Engineer: The surface in question is a patch of helices, loops and a little strand, mixing charged and hydrophobic side chains, on a DUF2087 domain-containing protein from the Terrabacteria group. The binder is an antibody Fv, with its heavy chain (HC) and light chain (LC) each numbered sequentially.

The target is: MRKLRPFWRDGRIIQWPARESRRRLVLAEVVRAFSPGKRLAEADVDAILREFWPDHCQLRRALVERELLNRKDGVYWRVG

The starting design is: VH: EVKLVESEGGLVQPGSSMKFSCTASGFTFSDYAMAWVRQVPGKGLEWVANILLSSSTTDYLDSLKSRFIISRDNAKNILYLQMSSLKSEDTATYYCARLGFRTGLEYWGQGTTLTVSS VL: DIVMTQSQKFMSTSVGDRVSVTCKASQNIYIFLAWYQQKPGQSPKALIYSASNRYSGVPDRFTGSGSGTDFTLTINNVQSEDLAYFCQQVRNLPSTFGGGTKLEIK

The two are predicted to dock like this:
């Protein structure tokens, strides 16, 4: 909670963290917007992520790289 | 200007099916999530379902999930609500709306009334 | 489910008055609250998003405030056409509405 304050306000990212530990905390909050067991097209993922941060592609890549989302053949689902 | 127009409502018997359509204009339909909301006489507003940009990403009020299907045709700019096994408690005015994820329902149609009565 | 409570179902007022319509969420919704106006026989009209932001074309006599669980729509210079106001939380599914507050214009 306190560790998120410089980066998170009102359910949104306000500053992208430089440190990996803070990035993981922020991304753990973001991934909660995805319902387990739902399959999503990339456009749907981006529409959700756009509500958290203007560079939604950065968020999408960050979530996939850290295995919070998986993807196959243009379809995404929550893992973390 | 953004415009949402629901198809004509009706009076149906319990157990019947009905499908509403909502024709959208004035914006790029395929770029927006869409929703159905209903207004039950005496009980106010109730969210029914959402559909994201793709036709396969949907969410429903749990009590309606088995009977209602939201869908969209992005080529025709039409949002649909297929309703089956209708009950008297489904009597309401149904609104189609453009959904801003986390911001709300900026644009609403004029509403269409379903009456389910013996 | 997040329950949205508008504790005053009716409020008596006069044209030109300042009134405050309240909305309380059963759990933290941050700023993810919208306000709507509904006139008789019409669909709801969007007024406020993200607790305090007016939609385009909404007069500045409408002011939204609050965060967390307690929210207020302040209406300055009440007009004869001001009737019913609803809040909606848009943090969680199912998205839920307050029961509404109807202004009774004297």

Analyst: All structures and binding changes here are computed by a model that assesses predicted interfaces; none is measured. The starting Fv is our first working design, and it has no reliable placement on the target.

Engineer: Is the HC S54N, HC R102G variant expected to keep, gain or lose binding?

Analyst: Likely to lose it. The substitutions enlarge a polar side chain in CDR-H2 and strip a charged one from CDR-H3, but neither design has a pose firm enough to explain the loss.

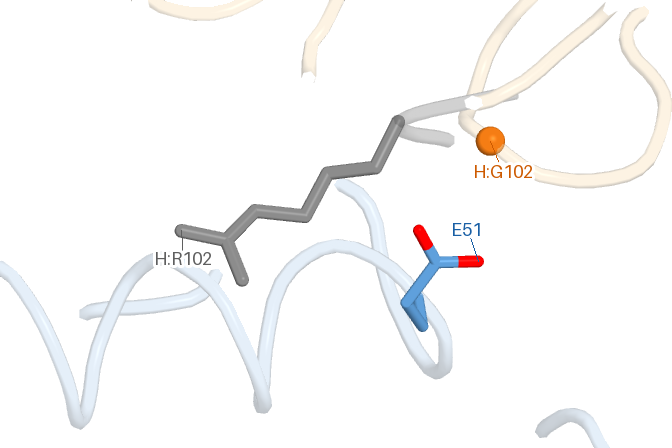
HC R102G near target E51, with the old side chain gray, the new one orange and target residues blue. Dashes in these pictures mark polar contacts in a single prediction; the text follows the consensus of the predictions, so the two can differ.

Engineer: Indicate whether HC T58I with LC V90A raises, lowers or preserves binding.

Analyst: Lowers it, by prediction. CDR-H2 loses a hydroxyl and CDR-H3's neighbour, CDR-L3, loses hydrophobic bulk. Placement stays uncertain.

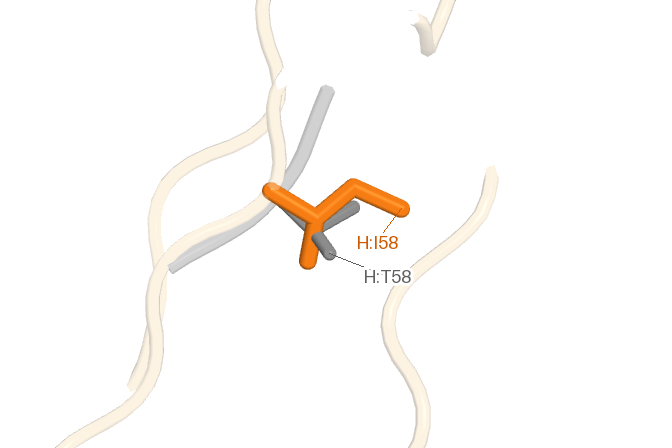
HC T58I, with no target residue close enough to draw.

Engineer: Is the HC L52Y, HC L53R variant predicted to be the better binder?

Analyst: No, predicted worse. Two CDR-H2 leucines give way to an aromatic ring and a positive charge, without settling the pose.

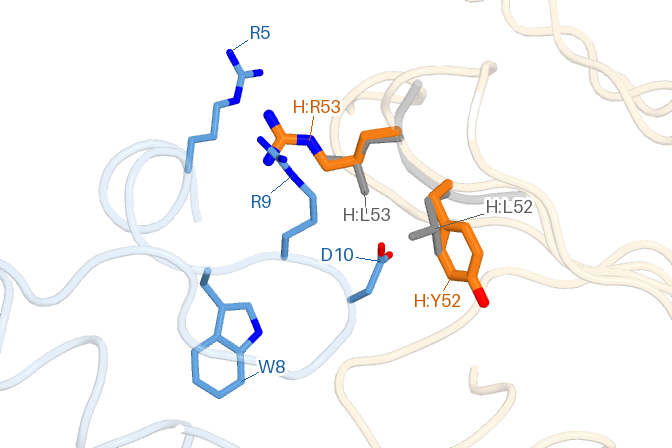
HC L52Y and L53R with target R5, W8, R9 and D10.

Engineer: Judge HC F101H with HC R102I: does binding drop?

Analyst: Yes, predicted binding drops. CDR-H3 becomes more polar at one position and hydrophobic at the next, with no dependable contacts to interpret.

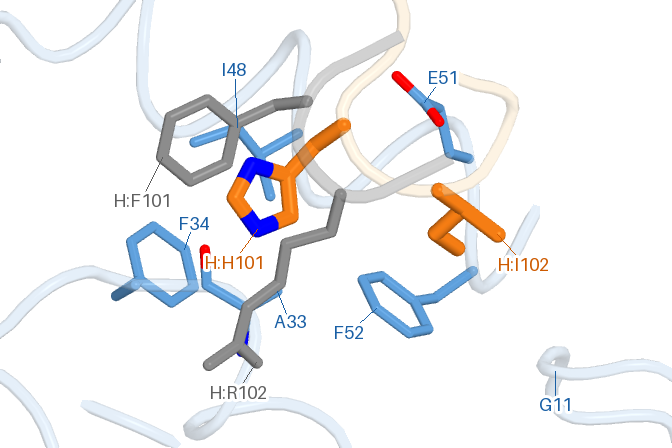
HC F101H and R102I with target I48, E51 and F52.

Engineer: Is binding lower or higher after HC L52F and HC R102F?

Analyst: Lower, as modelled. Adding aromatic rings to both loops still leaves the Fv without a clear site.

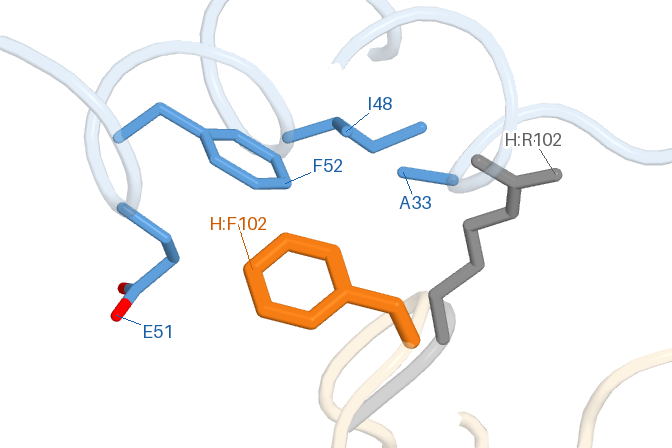
HC R102F with target A33, I48, E51 and F52.

Engineer: Is the HC F101L, HC R102N variant stronger or weaker than the working design?

Analyst: Predicted weaker. CDR-H3 gives up its phenyl ring and its arginine, and the pose remains unresolved.

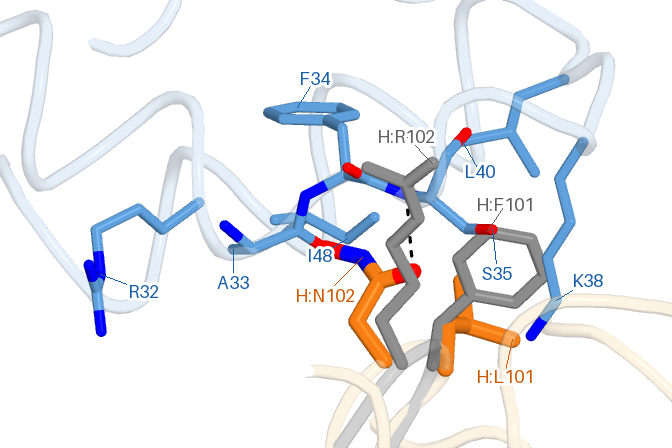
HC F101L and R102N with target A33, F34, L40 and I48.

Engineer: Should we expect HC L53K with LC Y30N to keep, gain or lose binding?

Analyst: Expect a loss. CDR-H2 gains a charge and CDR-L1 loses a ring, but no trustworthy interface shows which matters.

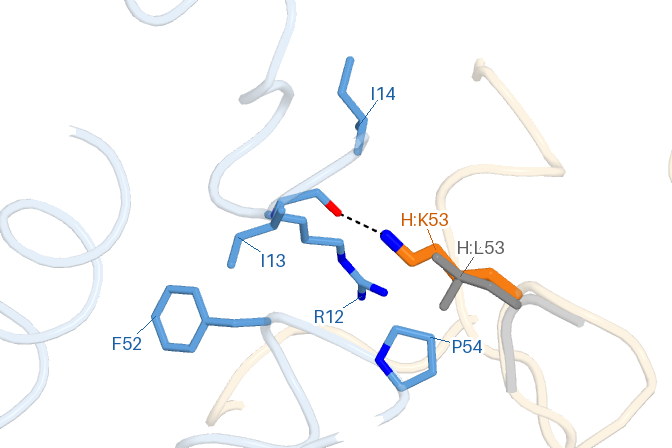
HC L53K with target R12, I13, I14 and F52.

Engineer: Do HC L52K and LC I31N raise, lower or preserve binding?

Analyst: They lower computed binding. Both replace hydrophobic side chains with polar ones, and the docking is still ambiguous.

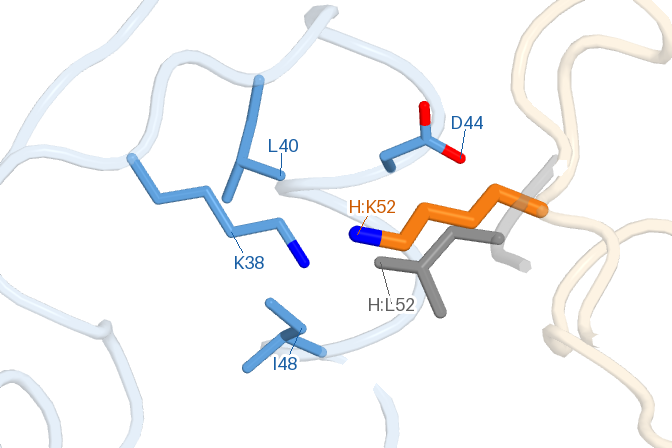
HC L52K with target K38, L40, D44 and I48.

Engineer: Is HC L52V with HC L53R predicted to bind better?

Analyst: No, predicted worse. Arginine fails to bring a gain beside a small valine, as it does beside tyrosine, though no reliable pose says why. The start remains the working design.

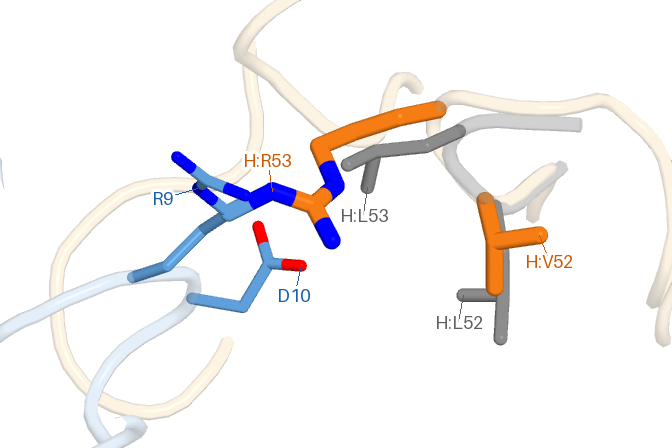
HC L52V and L53R with target R9 and D10.

Engineer: Judge HC D31E with LC F32Y: does binding drop?

Analyst: No, predicted binding climbs, and a credible pose appears. LC Y32, in CDR-L1, lies against target R32 and A33 and hydrogen-bonds to the backbone of target E29. HC E31, in CDR-H1, only grazes target A47 and R50. Tyrosine's added hydroxyl plausibly helps seat the ring, but the substitutions arrive together, so neither earns sole credit. Both enter the working design.

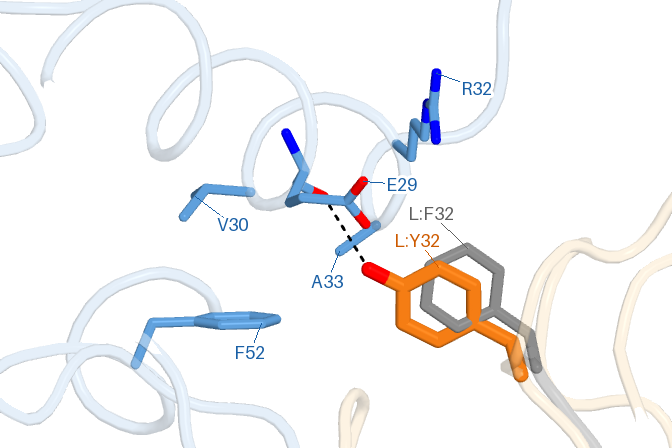
LC F32Y with target E29, R32 and A33.

Engineer: Is binding lower or higher after HC T57S and HC G100L?

Analyst: Lower, in the prediction. Serine keeps the threonine's hydrogen bond to target D44 and rests against that residue. HC G100 just brushes target E51, while leucine finds no lasting contact.

The pose also shifts. HC S54 gains a hydrogen bond to target D44, the HC T58 backbone gains one to target K38, and LC I31 meets target D10. However, the HC F101 backbone loses its bond to target E51, and HC R102 lets go of target D10 and G11. Perhaps replacing a flexible glycine disturbs CDR-H3 more than the new contacts repay. Neither substitution is kept.

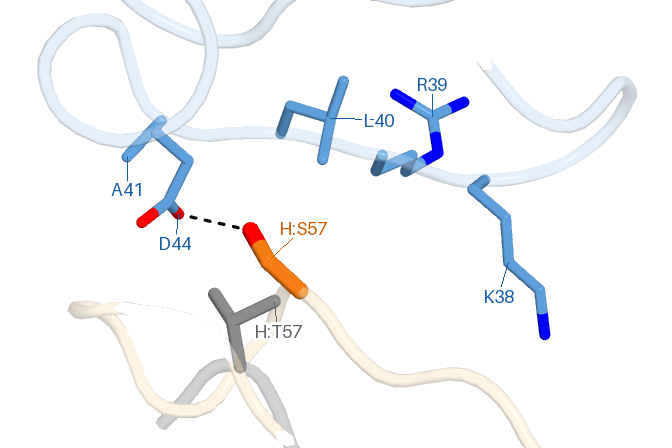
HC T57S with target K38, L40 and D44.

Engineer: Is the HC F101P, LC S50E variant stronger or weaker than the working design?

Analyst: Predicted far weaker, with no dependable pose left. HC F101 sits against target I48 and bonds to target E51 through its backbone. Proline has neither the aromatic ring nor a backbone NH, so it may forfeit both contacts. LC S50, in CDR-L2, only skims target G11, but a glutamate there could be unwelcome near target D10.

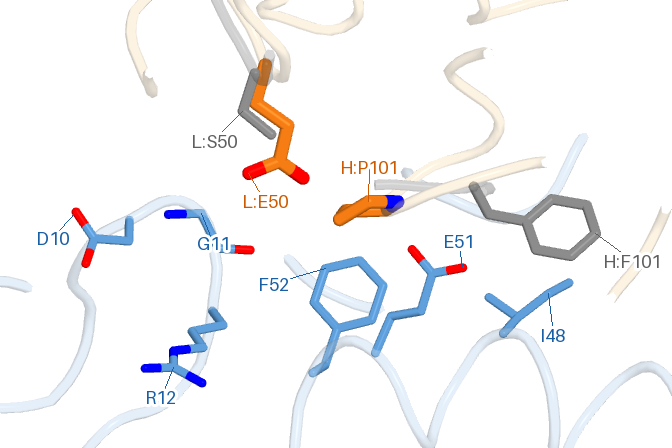
HC F101P and LC S50E laid onto the earlier pose, with target D10, G11, I48 and E51.

Engineer: Is HC L53P with HC T58I expected to keep, gain or lose binding?

Analyst: Expected to gain, by a large margin. HC L53 touches target A43 and A47 and makes a backbone hydrogen bond to target D44. Proline gives up that bond and nestles against target D44 and A47. Nearby, HC S54 and S56 gain hydrogen bonds to target D44, and HC E31 settles against target R50. HC I58 has no stable contact, where threonine grazes target K38.

Proline may shape CDR-H2 so that its hydroxyls face the aspartate's carboxylate, although an indirect effect of the isoleucine cannot be excluded. Both substitutions join the working design.

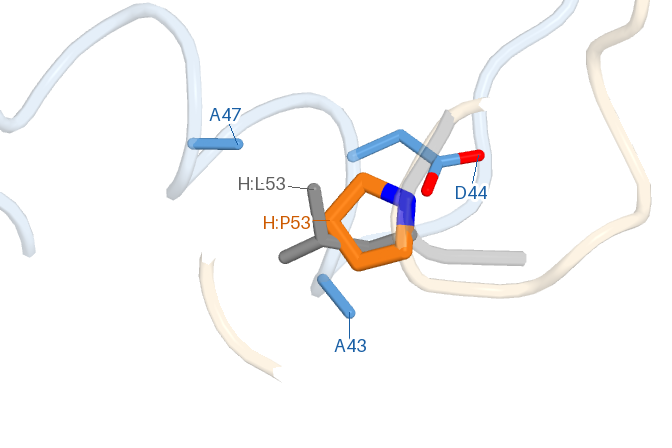
HC L53P with target A43, D44 and A47.

Engineer: Indicate whether LC Y32F with LC R91K raises, lowers or preserves binding.

Analyst: It sharply lowers predicted binding. LC Y32 lies on target R32 and A33, while LC R91, in CDR-L3, hydrogen-bonds to the target R32 backbone despite the like charge of target R78 nearby. Neither replacement holds a contact. HC T57 also loses its bond to target D44, and HC R102 loses its hold on target D10 and R12. These conservative changes seem to loosen an anchor that positions the whole Fv, so the working design stays.

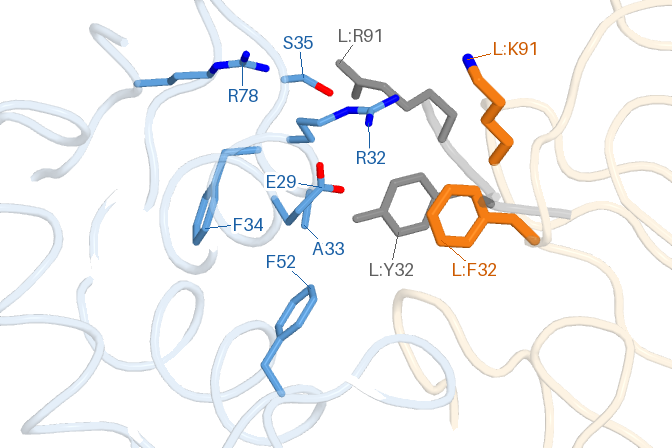
LC Y32F and R91K with target R32, A33 and R78.

Engineer: Is the HC P53A, HC R102N variant predicted to be the better binder?

Analyst: No, predicted much worse, and its placement becomes uncertain. HC R102 hydrogen-bonds to the backbones of target D10 and E51 and lies along target G11, R12, E51 and F52. Asparagine is probably too short to span that surface. Alanine also removes the proline ring from target D44 and A47, so the blame may be shared.

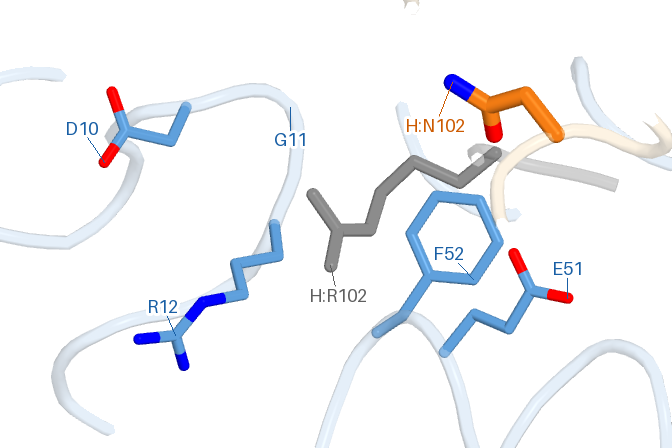
HC R102N laid onto the earlier pose, with target D10, G11, R12, E51 and F52.

Engineer: Judge HC R102F with LC Y32W: does binding drop?

Analyst: Yes, modelled binding drops steeply, leaving no convincing pose. Phenylalanine removes a like charge near target R12, but cannot make arginine's side-chain hydrogen bonds. Tryptophan may be too bulky for the tyrosine's place against target R32 and A33.

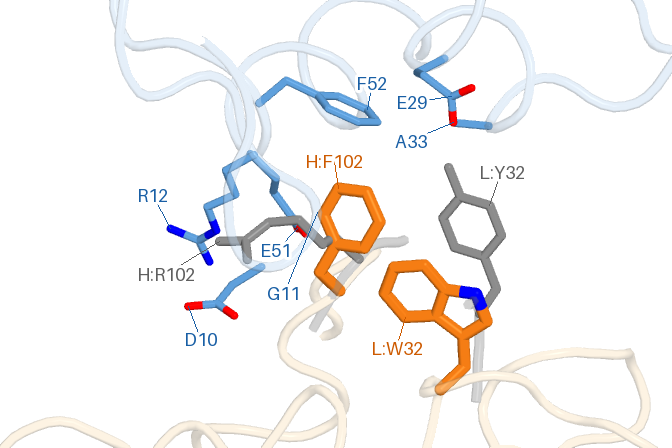
HC R102F and LC Y32W with target D10, R12, E29, A33 and E51.

Engineer: Is binding lower or higher after HC P53G and LC Y32H?

Analyst: Far lower, as computed, with the pose in doubt. Glycine removes the proline's contact with target D44 and A47 and may slacken CDR-H2. Histidine offers target R32 and A33 a smaller, more polar ring. Either could be responsible.

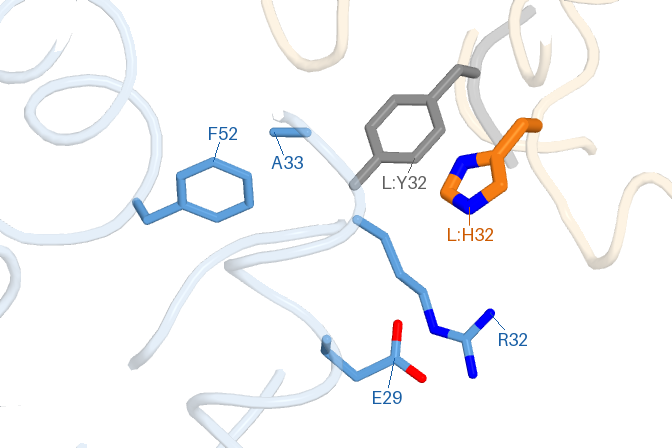
LC Y32H with target E29, R32, A33 and F52.

Engineer: Is the HC S54D, HC S56T variant stronger or weaker than the working design?

Analyst: Predicted much weaker, and no longer reliably placed. Both serines hydrogen-bond to target D44. Aspartate replaces a donor with a negative charge that probably repels that carboxylate. Threonine keeps a hydroxyl, but its methyl group could crowd the loop.

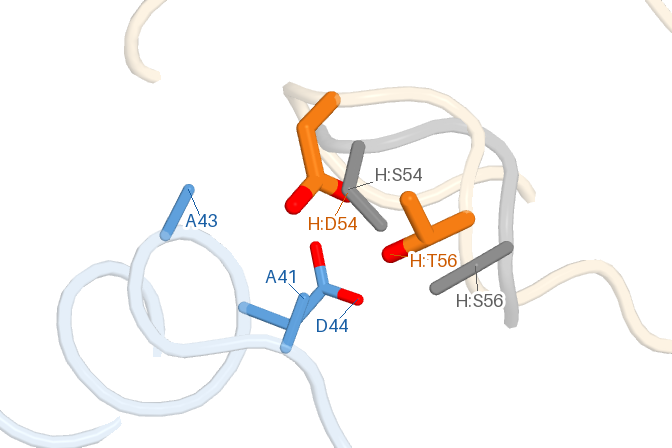
HC S54D and S56T laid onto the earlier pose, with target A41, A43 and D44.

Engineer: Which design comes out best overall?

Analyst: The one carrying HC D31E, HC L53P, HC T58I and LC F32Y. It is predicted to bind far better than the start, with moderate confidence in its interface.

Its sequence is: VH: EVKLVESEGGLVQPGSSMKFSCTASGFTFSEYAMAWVRQVPGKGLEWVANILPSSSTIDYLDSLKSRFIISRDNAKNILYLQMSSLKSEDTATYYCARLGFRTGLEYWGQGTTLTVSS VL: DIVMTQSQKFMSTSVGDRVSVTCKASQNIYIYLAWYQQKPGQSPKALIYSASNRYSGVPDRFTGSGSGTDFTLTINNVQSEDLAYFCQQVRNLPSTFGGGTKLEIK

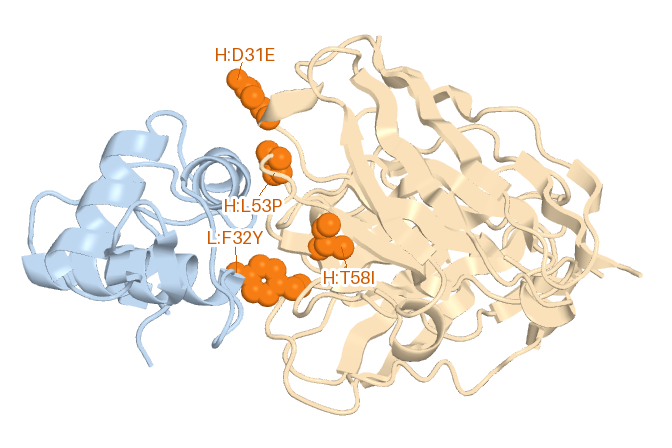
The whole final complex, with the target pale blue, the binder pale orange and side chains that differ from the start as orange spheres.

Engineer: What does this target want from a binder?

Analyst: The predictions favor three anchors. The first surrounds target D44 with small hydroxyl side chains, HC S54, S56 and T57, supported by the hydrophobic HC L52 and rigid HC P53. Beside it, HC D59 forms a salt bridge with target K38.

The second is CDR-H3, with an aromatic HC F101 against target I48, a long, hydrogen-bonding HC R102 bridging target D10 and E51, and backbone bonds from HC F101 through T103 to target E51.

The third covers target R32 and A33 with LC Y32, while LC Y30 leans on target R32 and LC R91 bonds to its backbone.

The predictions argue against negative charge facing target D44, alanine or glycine at HC 53, bulk at HC 100, proline at HC 101, and replacing HC R102, LC Y32 or LC R91. Because every variant pairs two substitutions, these preferences for single positions remain inferences.